Designing a minibinder against ribosomal protein uL22c

How does a small helical protein fit a surface that mixes positive charge with exposed hydrocarbon? This site on the large ribosomal subunit protein uL22c, from asterids, sets arginine and lysine beside isoleucine, leucine and proline. Covering nonpolar groups is generally favorable, but stripping water from a charge carries a cost.

Target sequence: MLNKRERDVYALGRYIAMSAHKARRVINQINGRSYAETLMILDLIPYRAAYPILKLVYSAAANAGLVLGSNKDNLIISKAEVNGGTTVKKFKPRARARGHNYPIKRPTCHIKIVVKDISF

Starting binder, 67 residues: PQSFAEIRAEVQAEQRVIRIMTRRHGLTADEGEDIIDAFDVSPEELRRMTEEDVDALVARARRRAAQ

This is the structural model for those sequences.
Amino acid sequence: MLNKRERDVYALGRYIAMSAHKARRVINQINGRSYAETLMILDLIPYRAAYPILKLVYSAAANAGLVLGSNKDNLIISKAEVNGGTTVKKFKPRARARGHNYPIKRPTCHIKIVVKDISF
Amino acid sequence: PQSFAEIRAEVQAEQRVIRIMTRRHGLTADEGEDIIDAFDVSPEELRRMTEEDVDALVARARRRAAQ
């Protein structure tokens, strides 16, 4: 029973196209929520980075199933960490329009999603 | 912890500003989101921004990129 910390399972995402600050706002919406509720919340958020975060949550839950034998119904998002990533200095505009090619810096971040099985 | 309604309202405030950027400045939704992200504009600010405020933000983003 002394190794309870080994029951925490995680997934890591790198270079997510969202500032660390916005990522923290999204993560704060899901932190402490059940797996099912988390999926619902992320599905409703139209931010472009919602899908990579959804994939991380899905991966963390799958890892919990493999490592711990956990049922998804018993999983919660126990911790989410966000670290600042590389700022991308330019991105391509869509279809080119004359005189409208203004590159804009794109912030990125790294996200770690930790899940916990509450059945214990 | 925020309710679904609160989360949705924050997202809608961002979408409103992005629509202004698209209409007035020809920006894509991705470019608009990049600007909002780059300046960490809060949901409260997004709700209050006038079209003139959005113009100023876009101009600021273009100046920063031109450095």
């Amino acid at each position: 029973m002394l190794n309870k910390r080994e029951r925490d399972v995680y997934a890591l995402g790198r270079y997510i196209a969202m500032s660390a600050h916005k990522a923290r706002r999204v993560i704060n919406q899901i932190n402490g929520r059940s797996y099912a509720e988390t999926l619902m919340i992320l599905d409703l958020i139209p931010y472009r980075a919602a899908y990579p975060i959804l994939k991380l949550v899905y991966s963390a839950a799958a890892n919990a199933g493999l490592v711990l034998g956990s049922n998804k119904d018993n999983l919660i998002i126990s911790k989410a960490e966000v670290n600042g990533g590389t700022t991308v200095k330019k991105f391509k505009p869509r279809a080119r329009a004359r005189g409208h090619n203004y590159p804009i810096k794109r912030p990125t971040c790294h996200i770690k999603i930790v899940v916990k099985d509450i059945s214990f | 912890p925020q309710s679904f309604a609160e989360i949705r309202a924050e997202v809608q405030a961002e979408q409103r500003v992005i629509r202004i950027m698209t209409r007035r400045h020809g920006l894509t939704a991705d470019e608009g989101e990049d600007i909002i992200d780059a300046f960490d504009v809060s949901p409260e600010e997004l709700r209050r921004m006038t079209e003139e405020d959005v113009d100023a933000l876009v101009a600021r983003a273009r100046r920063r990129a031109a450095q």

All structures and binding outcomes here are computed, not measured. Target residues are labelled as such, and all others belong to the binder. Each variant is made from the current lead, initially the starting binder, and compared with it.

1. How does V11W, in helix 1, look for binding? Prediction: promising, as binding improves. V11 rests against target I45 and P46, while tryptophan lies against target P46 and Y47. Salt bridges also appear from E10 to target R25 and from D30 and E33 to target R48, although Q2 loses target Q29 and R33. The broad indole ring probably covers this partly nonpolar surface better. This variant becomes the current lead.

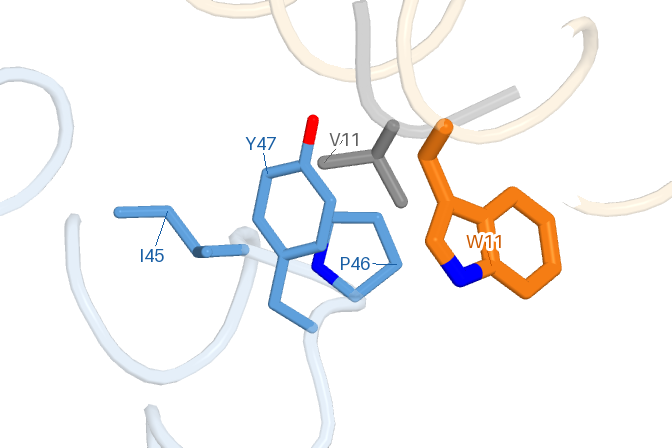
V11W beside target I45, P46 and Y47, with the old side chain gray, the new one orange and target residues blue. These views use one predicted model apiece and draw its polar contacts as dashes; the discussion ignores those that don't recur across predictions.

2. Does D37Y in helix 2, with A65G in helix 4, bring about stronger binding than that of the current lead? Prediction: no, binding is about the same. Tyrosine trades salt bridges with target K22 and R48 for a hydrogen bond to target R25, and lies against target H21 and K22. Glycine loses alanine's contact with target Y102. The binder sits differently, so new contacts may offset the losses. Neither substitution is kept.

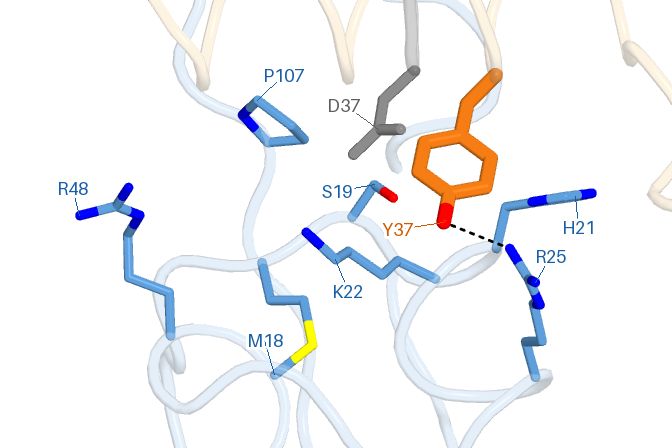
D37Y among target residues including H21, K22, R25 and R48.

3. If F4Y, I7L, E31Y and E33Q were made, would binding suffer? Prediction: yes, it would. In helix 1, Y4 leaves target I41 and hydrogen bonds to the backbone of target L44, while L7 adds contact with target R25. In helix 2, position 31 moves from target I104 to R94, and Q33 gives up salt bridges with target K22 and R48. Lost charge pairing may contribute, but no single substitution can be blamed. All are dropped.

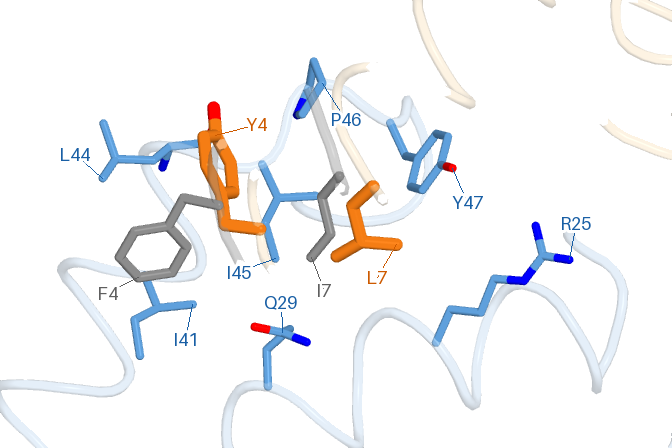
I7L and F4Y with target residues including R25, Q29, I41 and L44.

4. Is E10R with E31N a neutral change as far as binding goes? Prediction: no, it is highly detrimental. In the current lead, E10 on helix 1 pairs with target R25, and E31 touches target I104. The variant cannot be placed reliably, so its contacts are unknown. Repulsion between arginines is a plausible cause, though E31N may also matter. The lead stands.

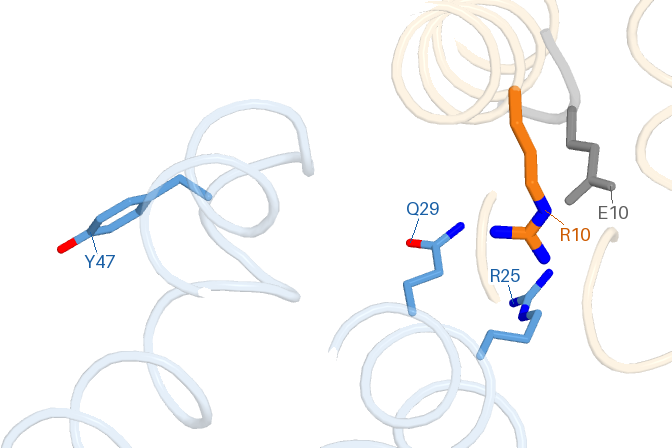
E10R with target R25, Q29 and Y47.

5. Might D30E, in helix 2, make this a weaker binder? Prediction: yes, a weaker binder. D30 holds target R48 through a salt bridge and a backbone hydrogen bond, whereas glutamate pairs with target R106. D37 also loses its bridge to target R48, and R62 comes near the like charge of target R94. Since the charge is conserved, the extra methylene seems to disturb the pairing geometry. D30 stays.

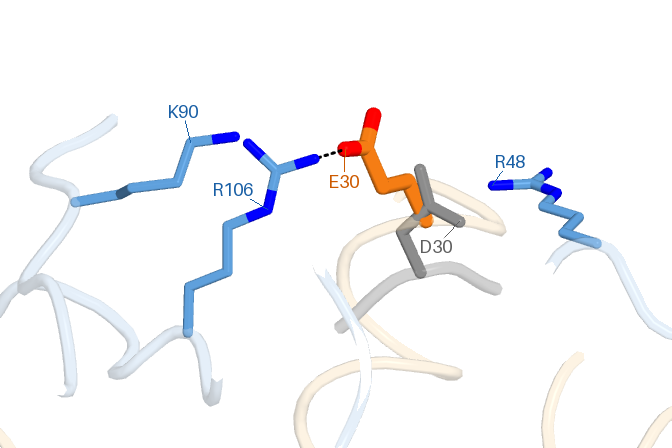
D30E with target R48, K90 and R106.

6. Can E33L with D40L be regarded as beneficial for engaging the target? Prediction: yes, it is beneficial. L33 forfeits salt bridges with target K22 and R48 but still lies against that arginine. In the loop after helix 2, D40 only grazes target S19 and H21, while leucine settles against the histidine. The binder shifts, Q2 regains its hydrogen bonds, and F4 reaches target M40. Better packing may outweigh the lost bridges. Both substitutions enter the current lead.

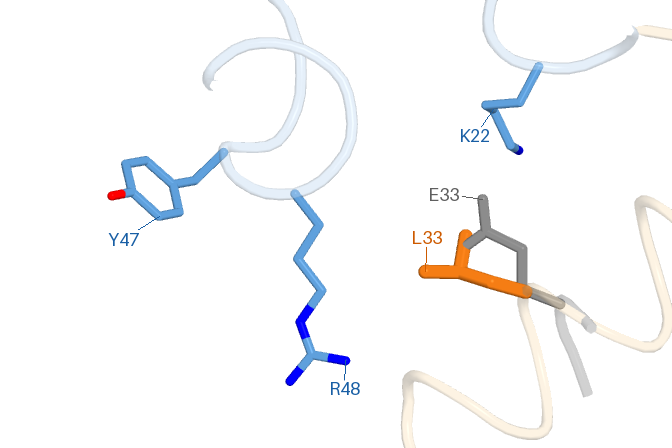
E33L with target K22, Y47 and R48.

7. How does the combination Q2N, R8P, E10R and P43L look for binding? Prediction: very poor, as binding deteriorates sharply. No dependable bound arrangement emerges. In the current lead, Q2 hydrogen bonds with target Q29 and R33, R8 touches target L44, and E10 and P43 meet target R25. Proline could break helix 1, and the charge reversal is again suspect, but their effects cannot be separated. None is retained.

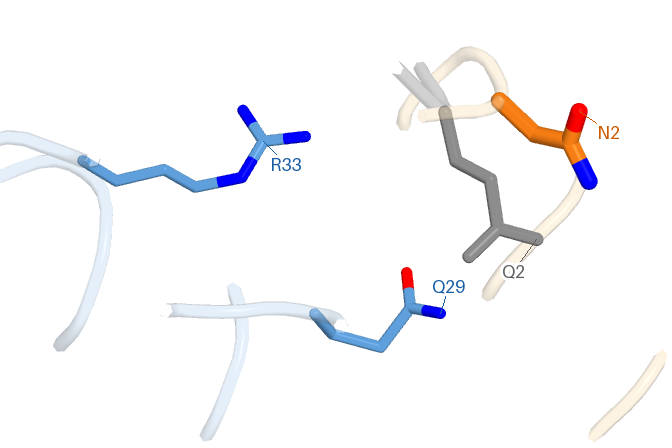
Q2N with target Q29 and R33.

8. Does W11V with L40G bring about stronger binding? Prediction: no, binding weakens greatly. By now W11 nestles among target K22, R25, V26, Q29, I45, P46 and A49, and hydrogen bonds to that glutamine. The variant has no trustworthy placement. Valine presumably leaves much of this space empty, consistent with variant 1, while glycine removes the side chain that meets target H21. The current lead is unchanged.

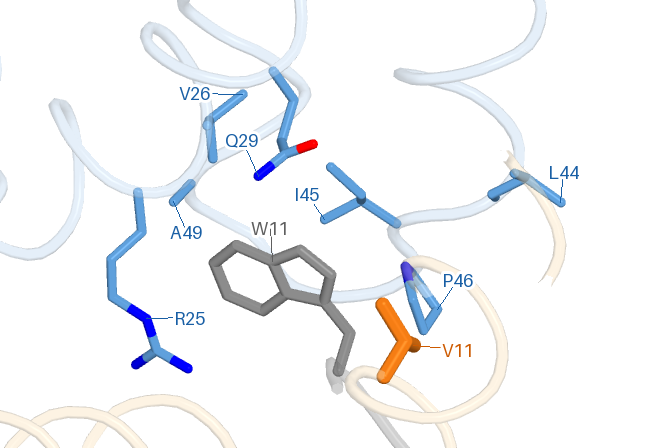
W11V with target residues including V26, Q29, I45 and P46.

9. If F4M, R8Y, W11D and E14Q were made in helix 1, would binding suffer? Prediction: yes, severely. In the current lead, F4 covers target E37, M40 and I41, R8 meets target L44, and E14 pairs with target K22 and R25. How the variant would sit is unresolved. Putting a carboxylate in tryptophan's largely nonpolar niche is probably costly, as is neutralizing E14. The set is discarded.

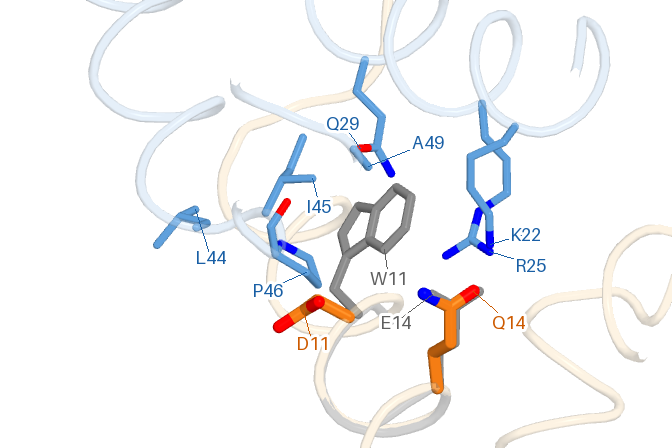
W11D and E14Q laid onto the earlier design's pose, near target K22, R25, Q29 and I45.

10. Is E10D a neutral change for binding? Prediction: no, it is detrimental. E10 forms a salt bridge with target R25 and a hydrogen bond to target Q29. Aspartate makes only a backbone hydrogen bond with that arginine, and I35 loses target Y102. Negative charge alone appears insufficient without glutamate's reach. E10 stays.

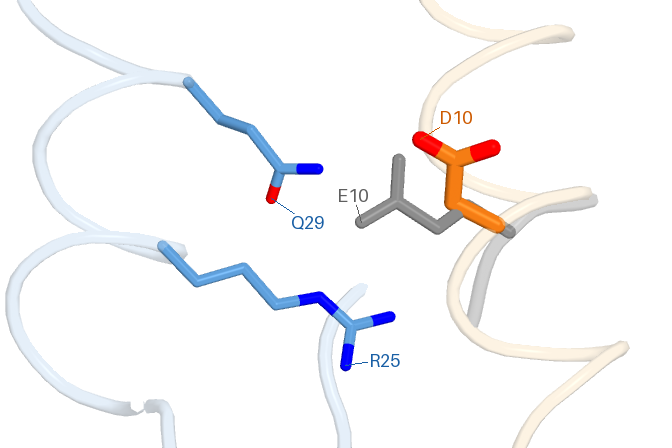
E10D with target R25 and Q29.

11. Might Q15R, L33E, I35Y and L40E together make this a weaker binder? Prediction: not weaker; stronger, in fact. Restored E33 pairs with target R48, and D30 recovers its backbone hydrogen bond there. Position 35, in helix 2, moves from target Y102 to I104. E40 touches target H21 as leucine does, while R15 only skims target P46, against which Q15 rests. Fuller engagement of target R48 may explain the gain, though no substitution is tested alone. All four pass into the current lead.

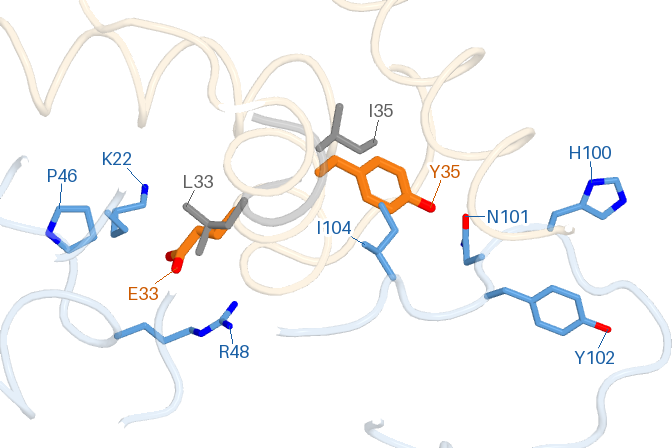
I35Y and L33E with target residues including R48, Y102 and I104.

12. Can F4V be regarded as beneficial for engaging the target? Prediction: no, it is essentially inconsequential. F4 covers target M40, I41 and L44, whereas valine merely brushes target E37, I41 and L44. Y35 also loses target I104. The contacts do not explain why these losses cost so little. The current lead keeps F4.

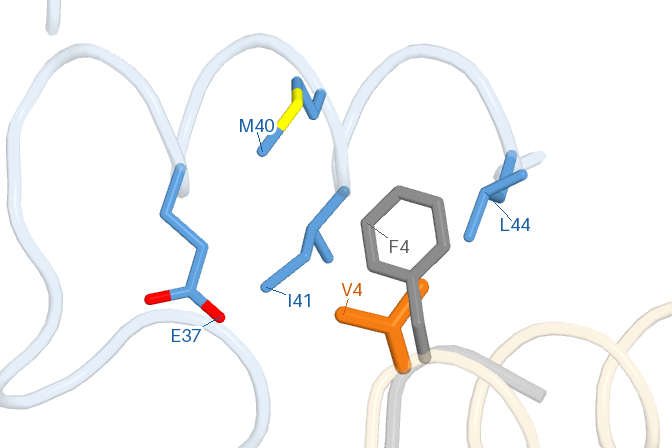
F4V with target E37, M40, I41 and L44.

13. How does W11L with E14D look for binding? Prediction: poor, with a large deterioration. Of tryptophan's partners, leucine retains only target V26. D14 lacks glutamate's salt bridges to target K22 and R25, and E10 loses its own bridge too. Both replacements are smaller, suggesting that helix 1 needs bulk and reach, though their shares of the loss are unknown. Neither is kept.

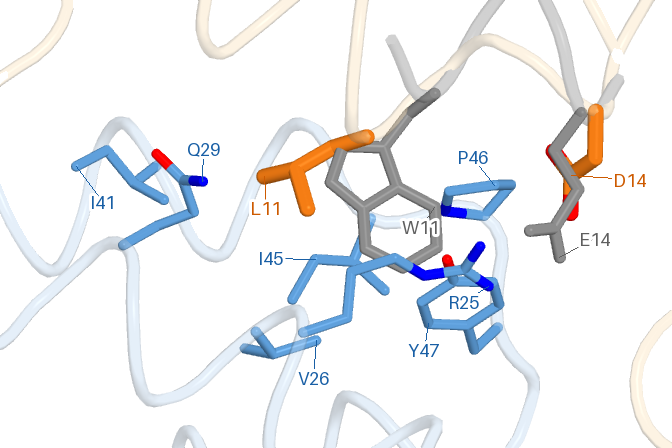
W11L and E14D with target residues including R25, V26, P46 and Y47.

14. Does E10W bring about stronger binding than that of the current lead? Prediction: no, binding becomes far weaker. Tryptophan makes only glancing contact with target R25 and Q29, replacing glutamate's salt bridge and hydrogen bond. This lone substitution suggests that aromatic bulk cannot stand in for a well placed carboxylate here. E10 remains.

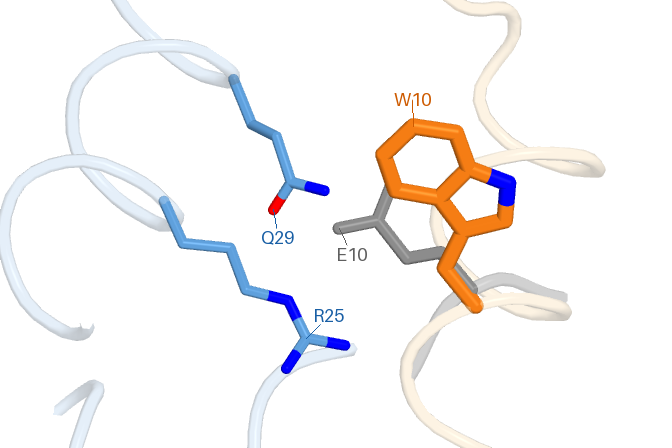
E10W with target R25 and Q29.

15. If I7F, E10D, D34E and A66R were made, would binding suffer? Prediction: yes, greatly. F7 adds target V26 and I45 to isoleucine's partners, and R66 in helix 4 reaches target Y102. However, D10 scarcely meets target R25, and E34 in helix 2 keeps the bridge to target R106 but loses that to target R48. The binder shifts. The added packing apparently fails to repay the disrupted polar contacts, and E10D is already unfavorable alone. All are dropped.

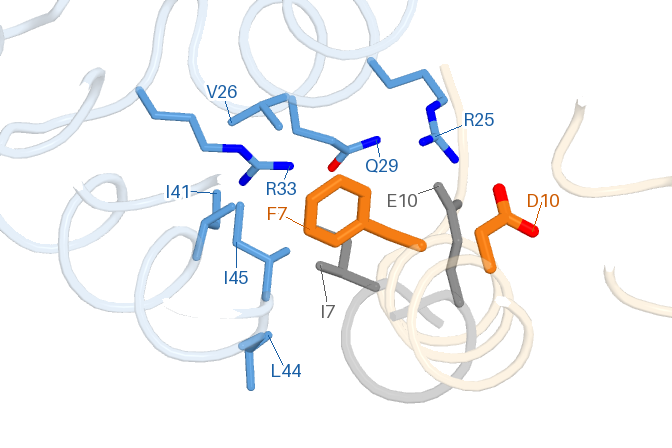
I7F and E10D with target residues including R25, V26, Q29 and I45.

16. Is the combination W11I, D30Y, A38I and E40T neutral for binding? Prediction: no, it is strongly detrimental. In a shifted complex, I11 touches target L44, I45 and P46 but abandons the target helix bearing K22 and Q29. Y30 lies against target R48 without aspartate's polar bonds, I38 loses alanine's contact with target I104, and T40 still meets target H21. Losses at positions 11 and 30 are plausible causes, despite new contacts from F39. The current lead stands.

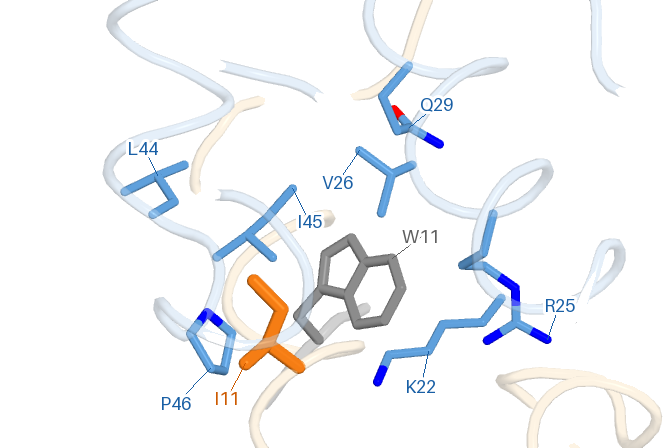
W11I with target residues including K22, Q29, I45 and P46.

17. Might P43N with L46P, both in helix 3, make this a weaker binder? Prediction: yes, it is weaker. N43 keeps proline's contact with target R25 and adds a hydrogen bond, while position 46 loses only a marginal contact with that arginine. These contacts hardly explain the result; a proline further into the helix may distort it. Neither substitution is kept.

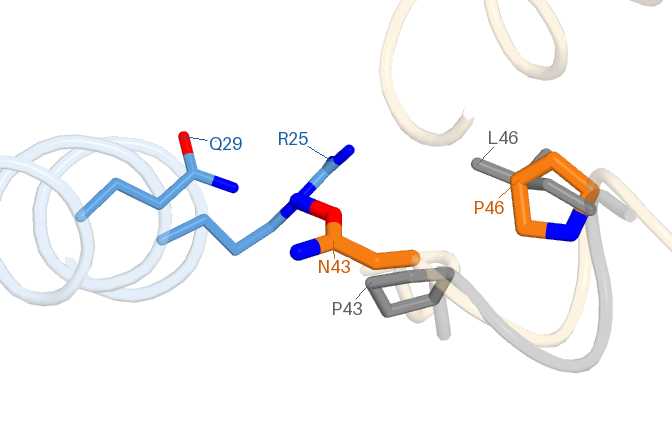
P43N and L46P with target R25 and Q29.

The best design overall is variant 11, predicted to bind far better than the start. Its net substitutions are V11W, Q15R, I35Y and D40E.

Final sequence: PQSFAEIRAEWQAERRVIRIMTRRHGLTADEGEDYIDAFEVSPEELRRMTEEDVDALVARARRRAAQ

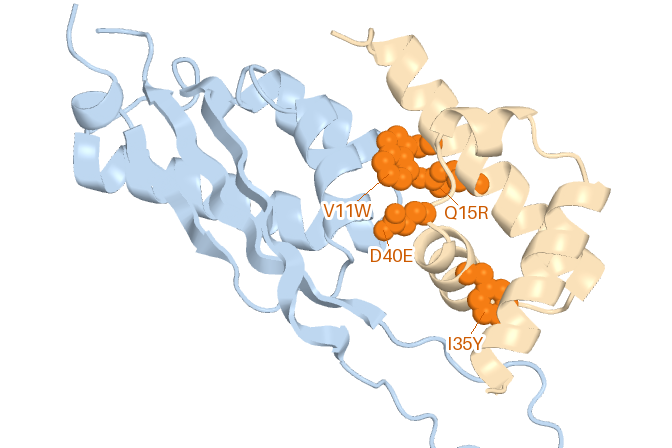
The whole final complex, with the target pale blue, the binder pale orange and side chains that differ from the start as orange spheres.

What does this target want from a binder? The predictions favor tryptophan at position 11, spanning target V26, I45 and P46 and hydrogen bonding to target Q29. Beside it they favor glutamate at 10 for target R25 and, on less direct evidence, at 14 for target K22 and R25. On helix 2 they favor an acidic cluster of D30, E33 and D34 around target R48, although leucine at 33 also appears in an improved variant. Length matters along with charge: the longer acid is preferred at 10 and the shorter at 30.

The edges look more permissive. Position 4 accepts phenylalanine or valine, and leucine or glutamate at 40 can meet target H21. Y35 against target I104 belongs to the favored design, but its own contribution is untested. The predictions argue against shrinking W11, replacing E10 with a basic or aromatic residue and, more tentatively, putting proline inside a helix.